The target was prefoldin subunit beta from an unclassified Candidatus Micrarchaeota archaeon. The site comprised an alanine-rich helical surface and an adjoining strand bearing aromatic and charged side chains. All structures and binding outcomes described here were computed, not measured.

Target sequence: MAEQQLTEGQKKDLGDYQSLQQQMQMLMMQKQQLAVAQAENKAAVEAVEKAEGKVYRFAGSVLVEKDKTALKEELANEAETLELRAKVIDKQEKQARERLAALVKKLETEFGGAKGE

Starting binder sequence: PPPPLVEEVEVEVPARPGDGEPDPAALYAAAKALGAKIVVLTPDPDDDDSDDGRIRVKLIRPAPAQ

Here is the predicted structure of the unmutated complex.
């Protein structure tokens, strides 16, 4: 009796599906970390704008005194960098979702015509 | 409504002797205990003008996971 085994193509497609799901989870985590960083940057800009006198910022584990104007510029540049990173992550997420959707359709066709077990 | 992703937290730290700036070790310890990743400090204008006193500072941290 021919056992219904997964073909080599079906095994590859299932493996690709699992890899894409893991990639999606990692991208979602990165996207959340970027959202937190963007919120921190926005809150820092607002705090610096309200500051009277000098402000301070951590550079790693070192506390560095900054001029208000200099720190506002640094935060604005960082906001631009964060926005670019967020766009890259969004593009990667969109591409992974498209690949996942296409692979789901392929798997439905493959398993709709094949019996497992 | 869902809380914002970050919050401001006010703490008091000792000032360094002689210049009235926040003691870096105390500030680092407070920031680490609160999970602050970005710290923007402003001297509190209502604090006294003593260079040797305690000062109130604001820390910006990610909101804790709920």
């Amino acid at each position: 009796m021919a056992e219904q085994q997964l073909t080599e193509g079906q095994k590859k497609d299932l493996g690709d599906y699992q890899s894409l799901q893991q990639q999606m989870q990692m991208l979602m985590m990165q996207k959340q970390q970027l959202a937190v960083a963007q919120a921190e940057n926005k809150a820092a800009v607002e705090a610096v704008e309200k500051a009277e006198g000098k402000v301070y910022r951590f550079a790693g584990s070192v506390l560095v005194e900054k001029d208000k104007t200099a720190l506002k510029e640094e935060l604005a540049n960082e906001a631009e960098t964060l926005e670019l990173r967020a766009k890259v992550i969004d593009k990667q997420e969109k591409q992974a979702r498209e690949r996942l959707a296409a692979l789901v359709k392929k798997l439905e066709t493959e398993f709709g015509g094949a019996k497992g077990e | 409504p869902p809380p914002p992703l970050v919050e401001e937290v006010e703490v008091e730290v000792p000032a360094r002797p002689g210049d009235g700036e926040p003691d870096p070790a105390a500030l680092y310890a407070a920031a680490k205990a609160l999970g602050a990743k970005i710290v923007v400090l402003t001297p509190d204008p209502d604090d006294d003008d003593s260079d040797d006193g305690r000062i109130r500072v604001k820390l910006i941290r990610p909101a804790p996971a709920q």

The starting binder, which had no reliably predicted pose, served as the first baseline. Each variant was built on and compared with the baseline, the best design up to that point.

## Variant 1

V39H+L41Y left predicted affinity essentially unchanged. Both replacements put aromatic rings on the binder's second strand, but docking remained uncertain.

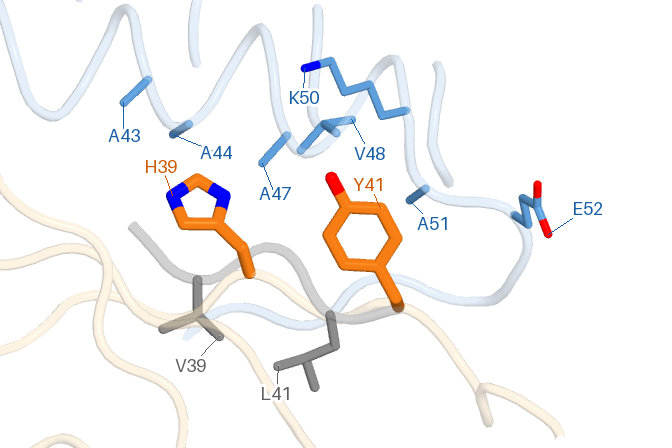
V39H+L41Y near target Ala47, Val48 and Ala51, with the old binder overlaid on the new pose (old side chains gray, new orange, target blue). Here and below, any dashes link polar atoms that lie close in one sampled model; some don't hold up in repeat predictions, and the text doesn't count them.

## Variant 2

A31L+I60T scored below the baseline. It enlarged a helix residue and made a third-strand residue polar; without a dependable pose, contacts offered no explanation.

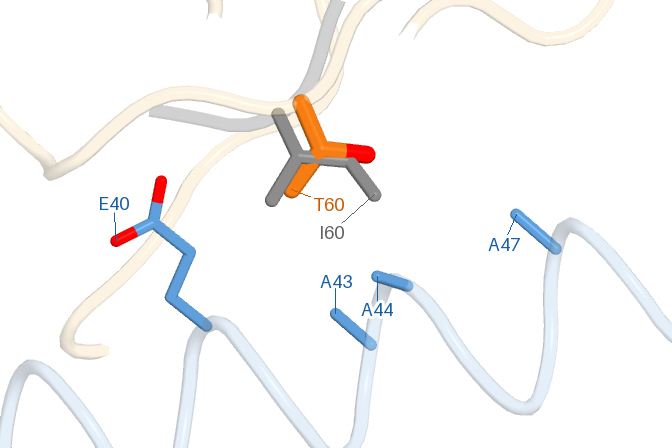
I60T near target Glu40, Ala43, Ala44 and Ala47.

## Variant 3

L5F+A31G+K37Q+L41I scored level with the baseline. These replacements in a loop, the helix and the second strand left the binding mode unresolved.

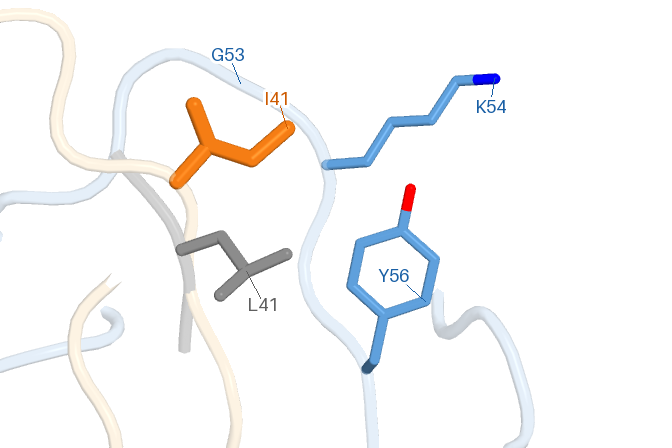
L41I near target Gly53, Lys54 and Tyr56, with the old binder overlaid on the new pose.

## Variant 4

With V6K+P43Y, predicted affinity decreased. The first strand gained a charge and a loop lost a proline, but no trustworthy pose showed why this mattered.

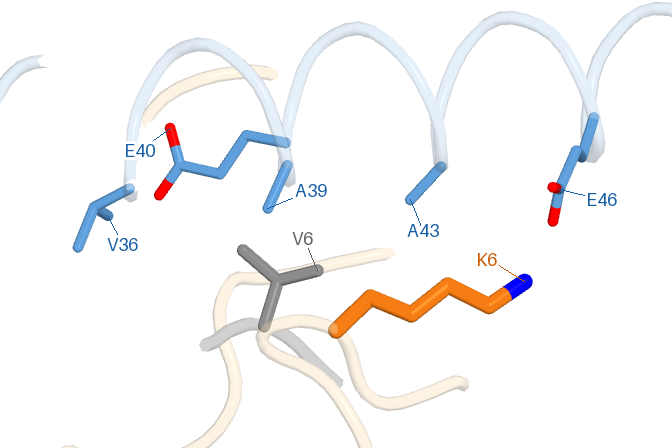
V6K near target Val36, Ala39 and Glu40.

## Variant 5

A31D+R61I also decreased predicted affinity. An acid entered the helix and a basic residue left the third strand, again without a defined interface.

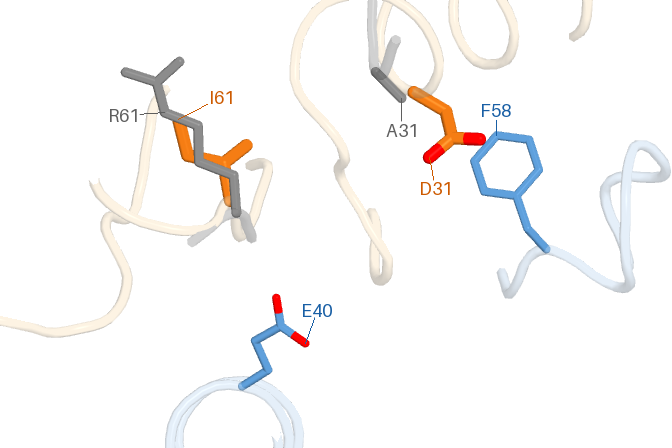
A31D+R61I with target Glu40 and Phe58.

## Variant 6

L5W+L27R+I38V+P43A scored below the baseline. The replacements spanned two loops, the helix and the second strand, and placement remained too uncertain to interpret.

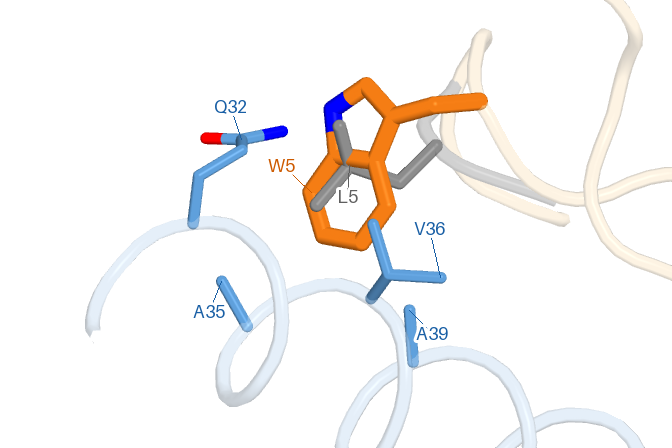
L5W near target Ala35, Val36 and Ala39.

## Variant 7

E21D+K37R increased predicted affinity and became the baseline. A credible pose emerged, in which binder loop residue Asp21 formed a salt bridge with target Lys54, despite the like charge of target Glu65 nearby. On the second strand, binder Arg37 paired with target Glu40.

Both replacements preserved charge, suggesting that geometry mattered: aspartate is shorter than glutamate, and arginine offers more hydrogen-bond donors than lysine. Their contributions were not separated.

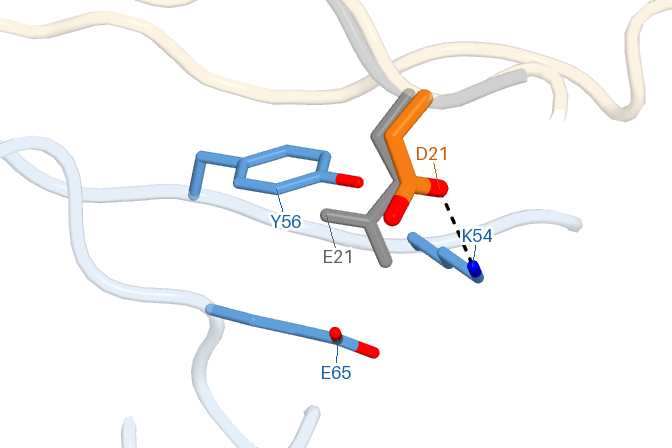
E21D with target Lys54, Tyr56 and Glu65.

## Variant 8

E8D+I60V scored below the baseline, and the pose became uncertain. Binder Glu8 had only grazed target Ala43 and Ala47, whereas Ile60 had rested against Ala43 and Ala44. Valine may have been too short for this flat surface, although E8D could also have contributed.

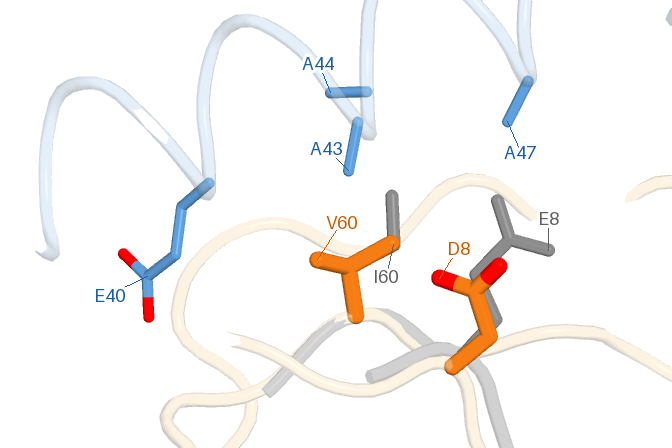
E8D+I60V near target Ala43, Ala44 and Ala47.

## Variant 9

Predicted affinity decreased with D21E+A31Y+I38M+I60V. Docking was no longer reliable after changes to four contacting residues: binder Asp21 had paired with target Lys54, Ala31 had met Phe58, and Ile38 and Ile60 had both covered Ala44. No single cause could be assigned.

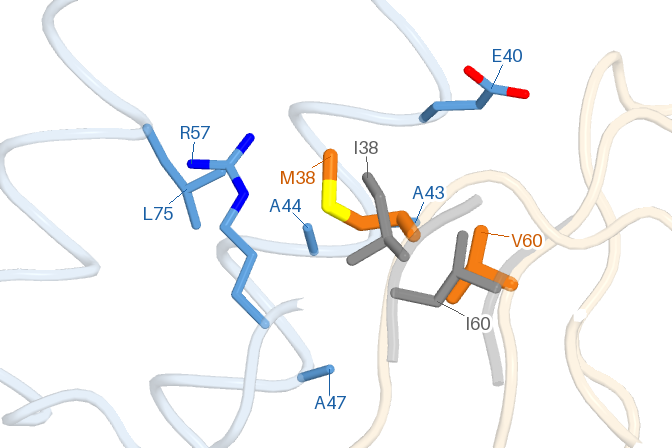
I38M+I60V near target Ala43, Ala44 and Arg57.

## Variant 10

L5F+L27F scored below the baseline and lacked a dependable pose. Binder Leu5 had lain against target Ala35, Val36 and Ala39, and Leu27 against target Leu63. Rigid rings perhaps fitted one or both patches less well than leucine.

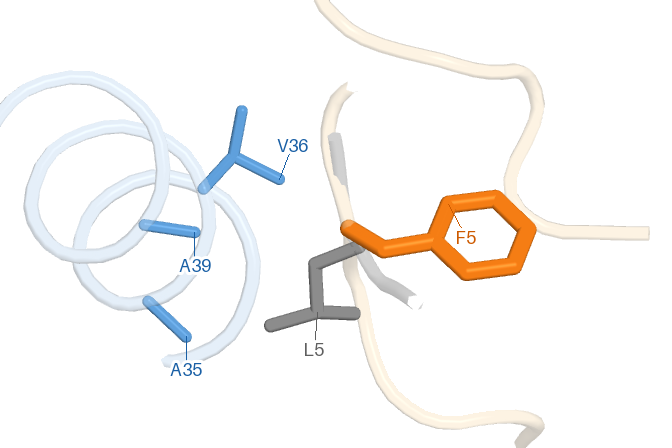
L5F near target Ala35, Val36 and Ala39.

## Variant 11

D21Y+P22H decreased predicted affinity, leaving the pose unresolved. In this binder loop, Asp21 had bridged to target Lys54 and Pro22 had leaned on target Tyr56. Uncharged tyrosine could not supply that salt bridge, a plausible part of the loss.

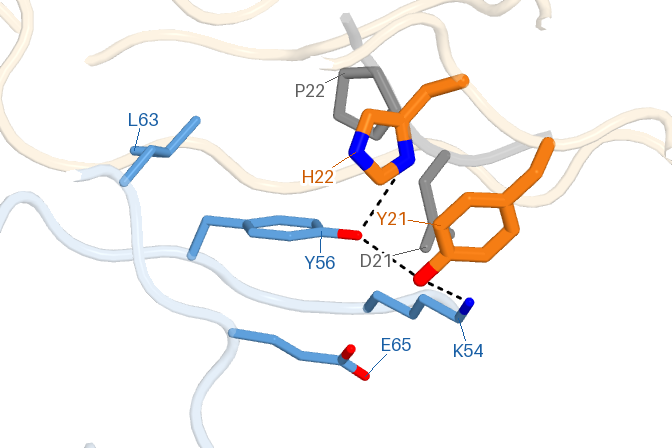
D21Y+P22H near target Lys54 and Tyr56.

## Variant 12

I38T+I55V scored far above the baseline and replaced it. Binder Thr38 kept the contact that isoleucine had made with target Ala44 and added a hydrogen bond to target Arg57. Binder Arg37 gained a second salt bridge, to target Glu78, although it also approached the positive Arg57, and binder Val40 settled against target Val55.

Threonine, with both a methyl and a hydroxyl group, plausibly suited this boundary between nonpolar and charged surface. Binder position 55 made no persistent target contact before or after, but an indirect effect remained possible.

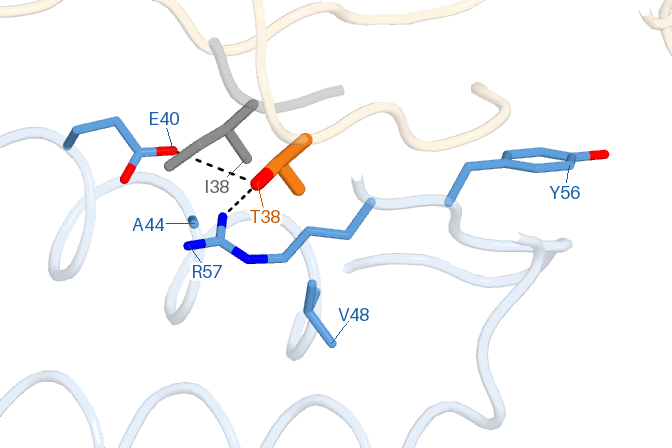
I38T with target Ala44 and Arg57.

## Variant 13

With R37H+I60V, predicted affinity decreased sharply and the pose became unreliable. Binder Arg37 had bridged target Glu40 and Glu78 while its backbone bonded to Phe58; shorter, mostly neutral histidine was unlikely to sustain both salt bridges. Valine also offered less surface than Ile60, which by then spanned target Ala43, Ala44 and Ala47.

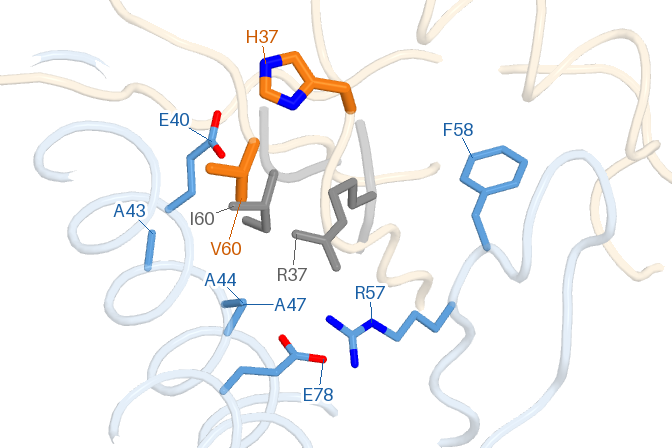
R37H+I60V near target Glu40, Ala44 and Glu78.

## Variant 14

L5I+P22A scored below the baseline. Binder Ile5 retained target Val36 and Ala39 but lost Ala35, and Ala22 no longer held the contact that proline had made with target Tyr56. Binder Leu41 gained contact with that ring, apparently without making up the loss.

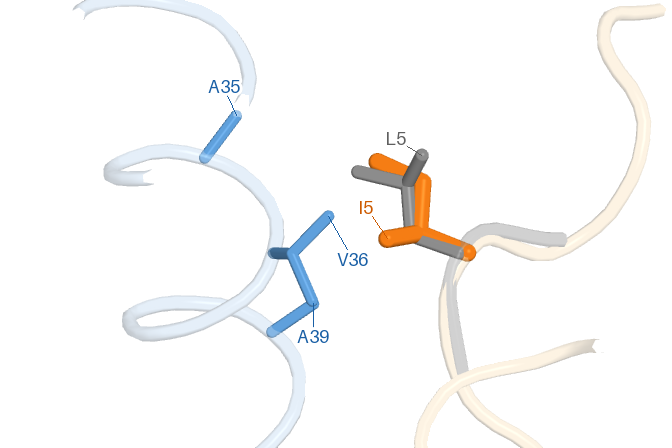
L5I with target Ala35, Val36 and Ala39.

## Variant 15

D21N+P22A greatly decreased predicted affinity. Neutral binder Asn21 lost the salt bridge and only brushed target Lys54, while Ala22 again left target Tyr56. Binder Pro62 gained contact with target Glu40, but three binder–target interactions disappeared: Arg37–Glu78, Thr38–Arg57 and Val39–Tyr56. The drop exceeded that of variant 14, which shared P22A, suggesting that the charge at position 21 helped anchor the interface.

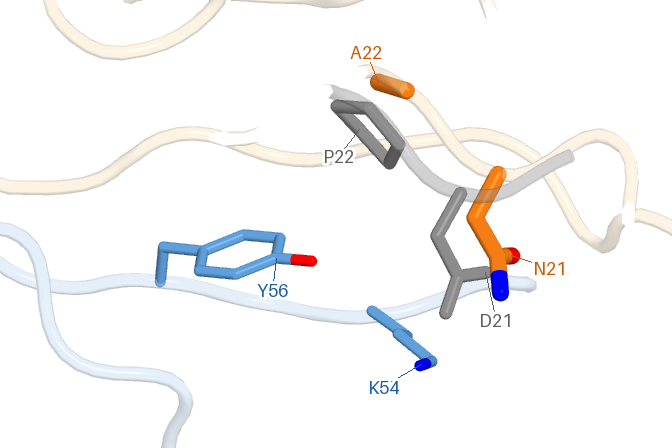
D21N+P22A with target Lys54 and Tyr56.

## Variant 16

L5W+I60K scored far below the baseline, with no credible pose. Both binder positions had covered nonpolar parts of the target helix. Tryptophan may have been too bulky beside target Val36, and lysine brought a charge to an alanine patch unable to balance it.

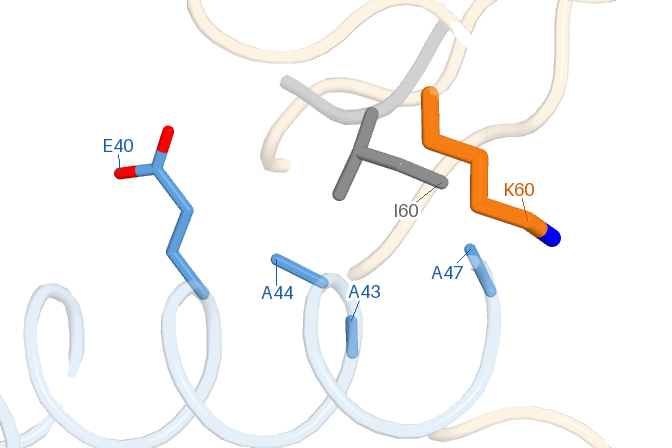
I60K near target Ala43, Ala44 and Ala47.

## Variant 17

L5E+K32R+A36D+R37W caused a large decrease in predicted affinity, and docking became uncertain. Tryptophan could not reproduce the two salt bridges of binder Arg37, and Glu5 put a charge where leucine had met nonpolar surface. Binder Lys32 and Ala36 had made only marginal contact with target Phe58. Individual effects could not be resolved.

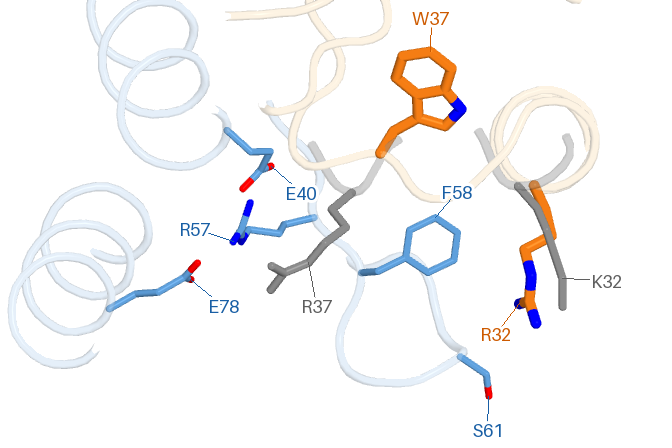
K32R+R37W near target Glu40, Phe58 and Glu78, with the variant overlaid on the earlier pose.

## Variant 18

Y28E+A31K scored far below the baseline. The pose shifted: in the binder helix, Glu28 contacted target Ser61 where tyrosine had met Phe58, while Lys31 still touched Phe58 and bonded to the target Gly60 backbone. Binder Arg37 lost its backbone bond to Phe58, and Leu27 left target Tyr56. New contacts, including a hydrogen bond from binder Asp21 to Tyr56, apparently did not compensate for the weakened aromatic packing and strand pairing.

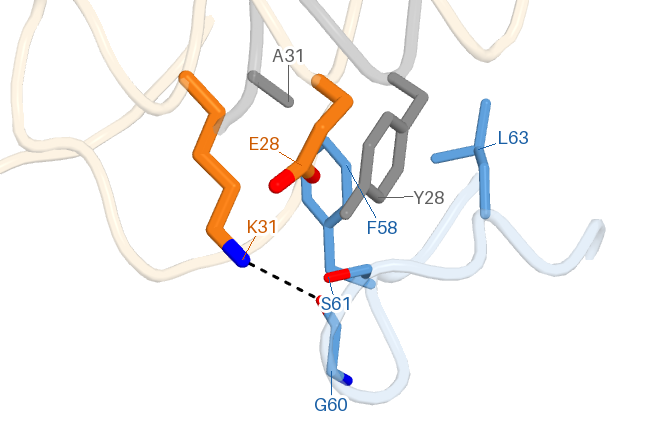
Y28E+A31K with target Phe58, Gly60 and Ser61.

## Variant 19

V6A+P22E+K32R+L41A increased predicted affinity and became the baseline. Binder Ala6 preserved contact with target Ala39 and Glu40. Glu22, unlike the alanine tried earlier, stayed against target Tyr56, and it added a hydrogen bond. Arg32 lay against target Phe58, which lysine had scarcely reached. Ala41 gave up leucine's packing but formed backbone hydrogen bonds with target Gly53 as well as Lys54.

Binder Pro62 gained target Glu40, while Leu5 lost Ala39 and Asp21 kept only its salt bridge to Lys54. Closer strand pairing and fuller coverage of the aromatic rings could explain the gain, but no replacement was tested alone.

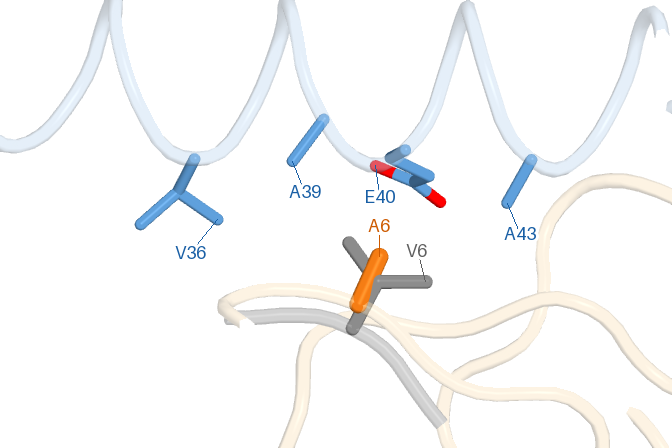
V6A with target Val36, Ala39 and Glu40.

## Resulting design and target preferences

Variant 19 was the best design overall, with a confidently modelled interface and predicted affinity far above the start. It carried V6A+E21D+P22E+K32R+K37R+I38T+L41A+I55V.

Final binder sequence: PPPPLAEEVEVEVPARPGDGDEDPAALYAAARALGARTVVATPDPDDDDSDDGRVRVKLIRPAPAQ

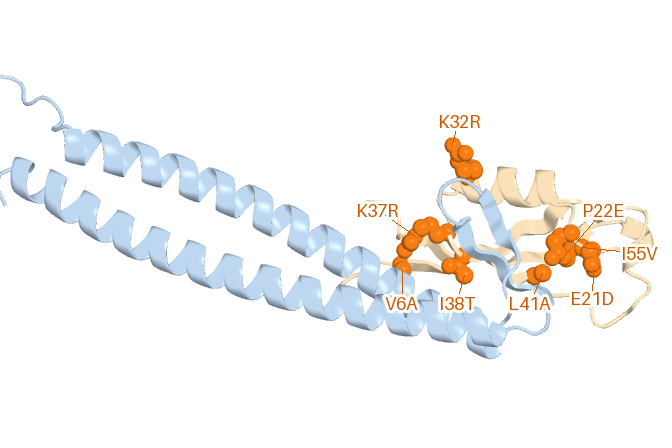
The final complex, with the target pale blue, the binder pale orange and side chains differing from the start as orange spheres.

The predictions favored a binder strand paired with the target's exposed strand, through backbone bonds from binder Arg37, Val39 and Ala41 to target Phe58, Tyr56, Lys54 and Gly53. Around it, they favored arginine at binder position 37 for target Glu40 and Glu78, aspartate at 21 for Lys54, and threonine at 38 between Ala44 and Arg57.

Target Tyr56 was covered by binder Glu22, Leu27 and Val39, and Phe58 by Tyr28, Ala31 and Arg32. The target helix suited aliphatic side chains, notably binder Leu5, Val40 and Ile60.

Although every replacement was tested in combination, the predictions argued against removing the charges at binder positions 21 and 37, placing rings or charges at 5, shortening or charging 60, trimming 22 to alanine, and charging 28 and 31 together.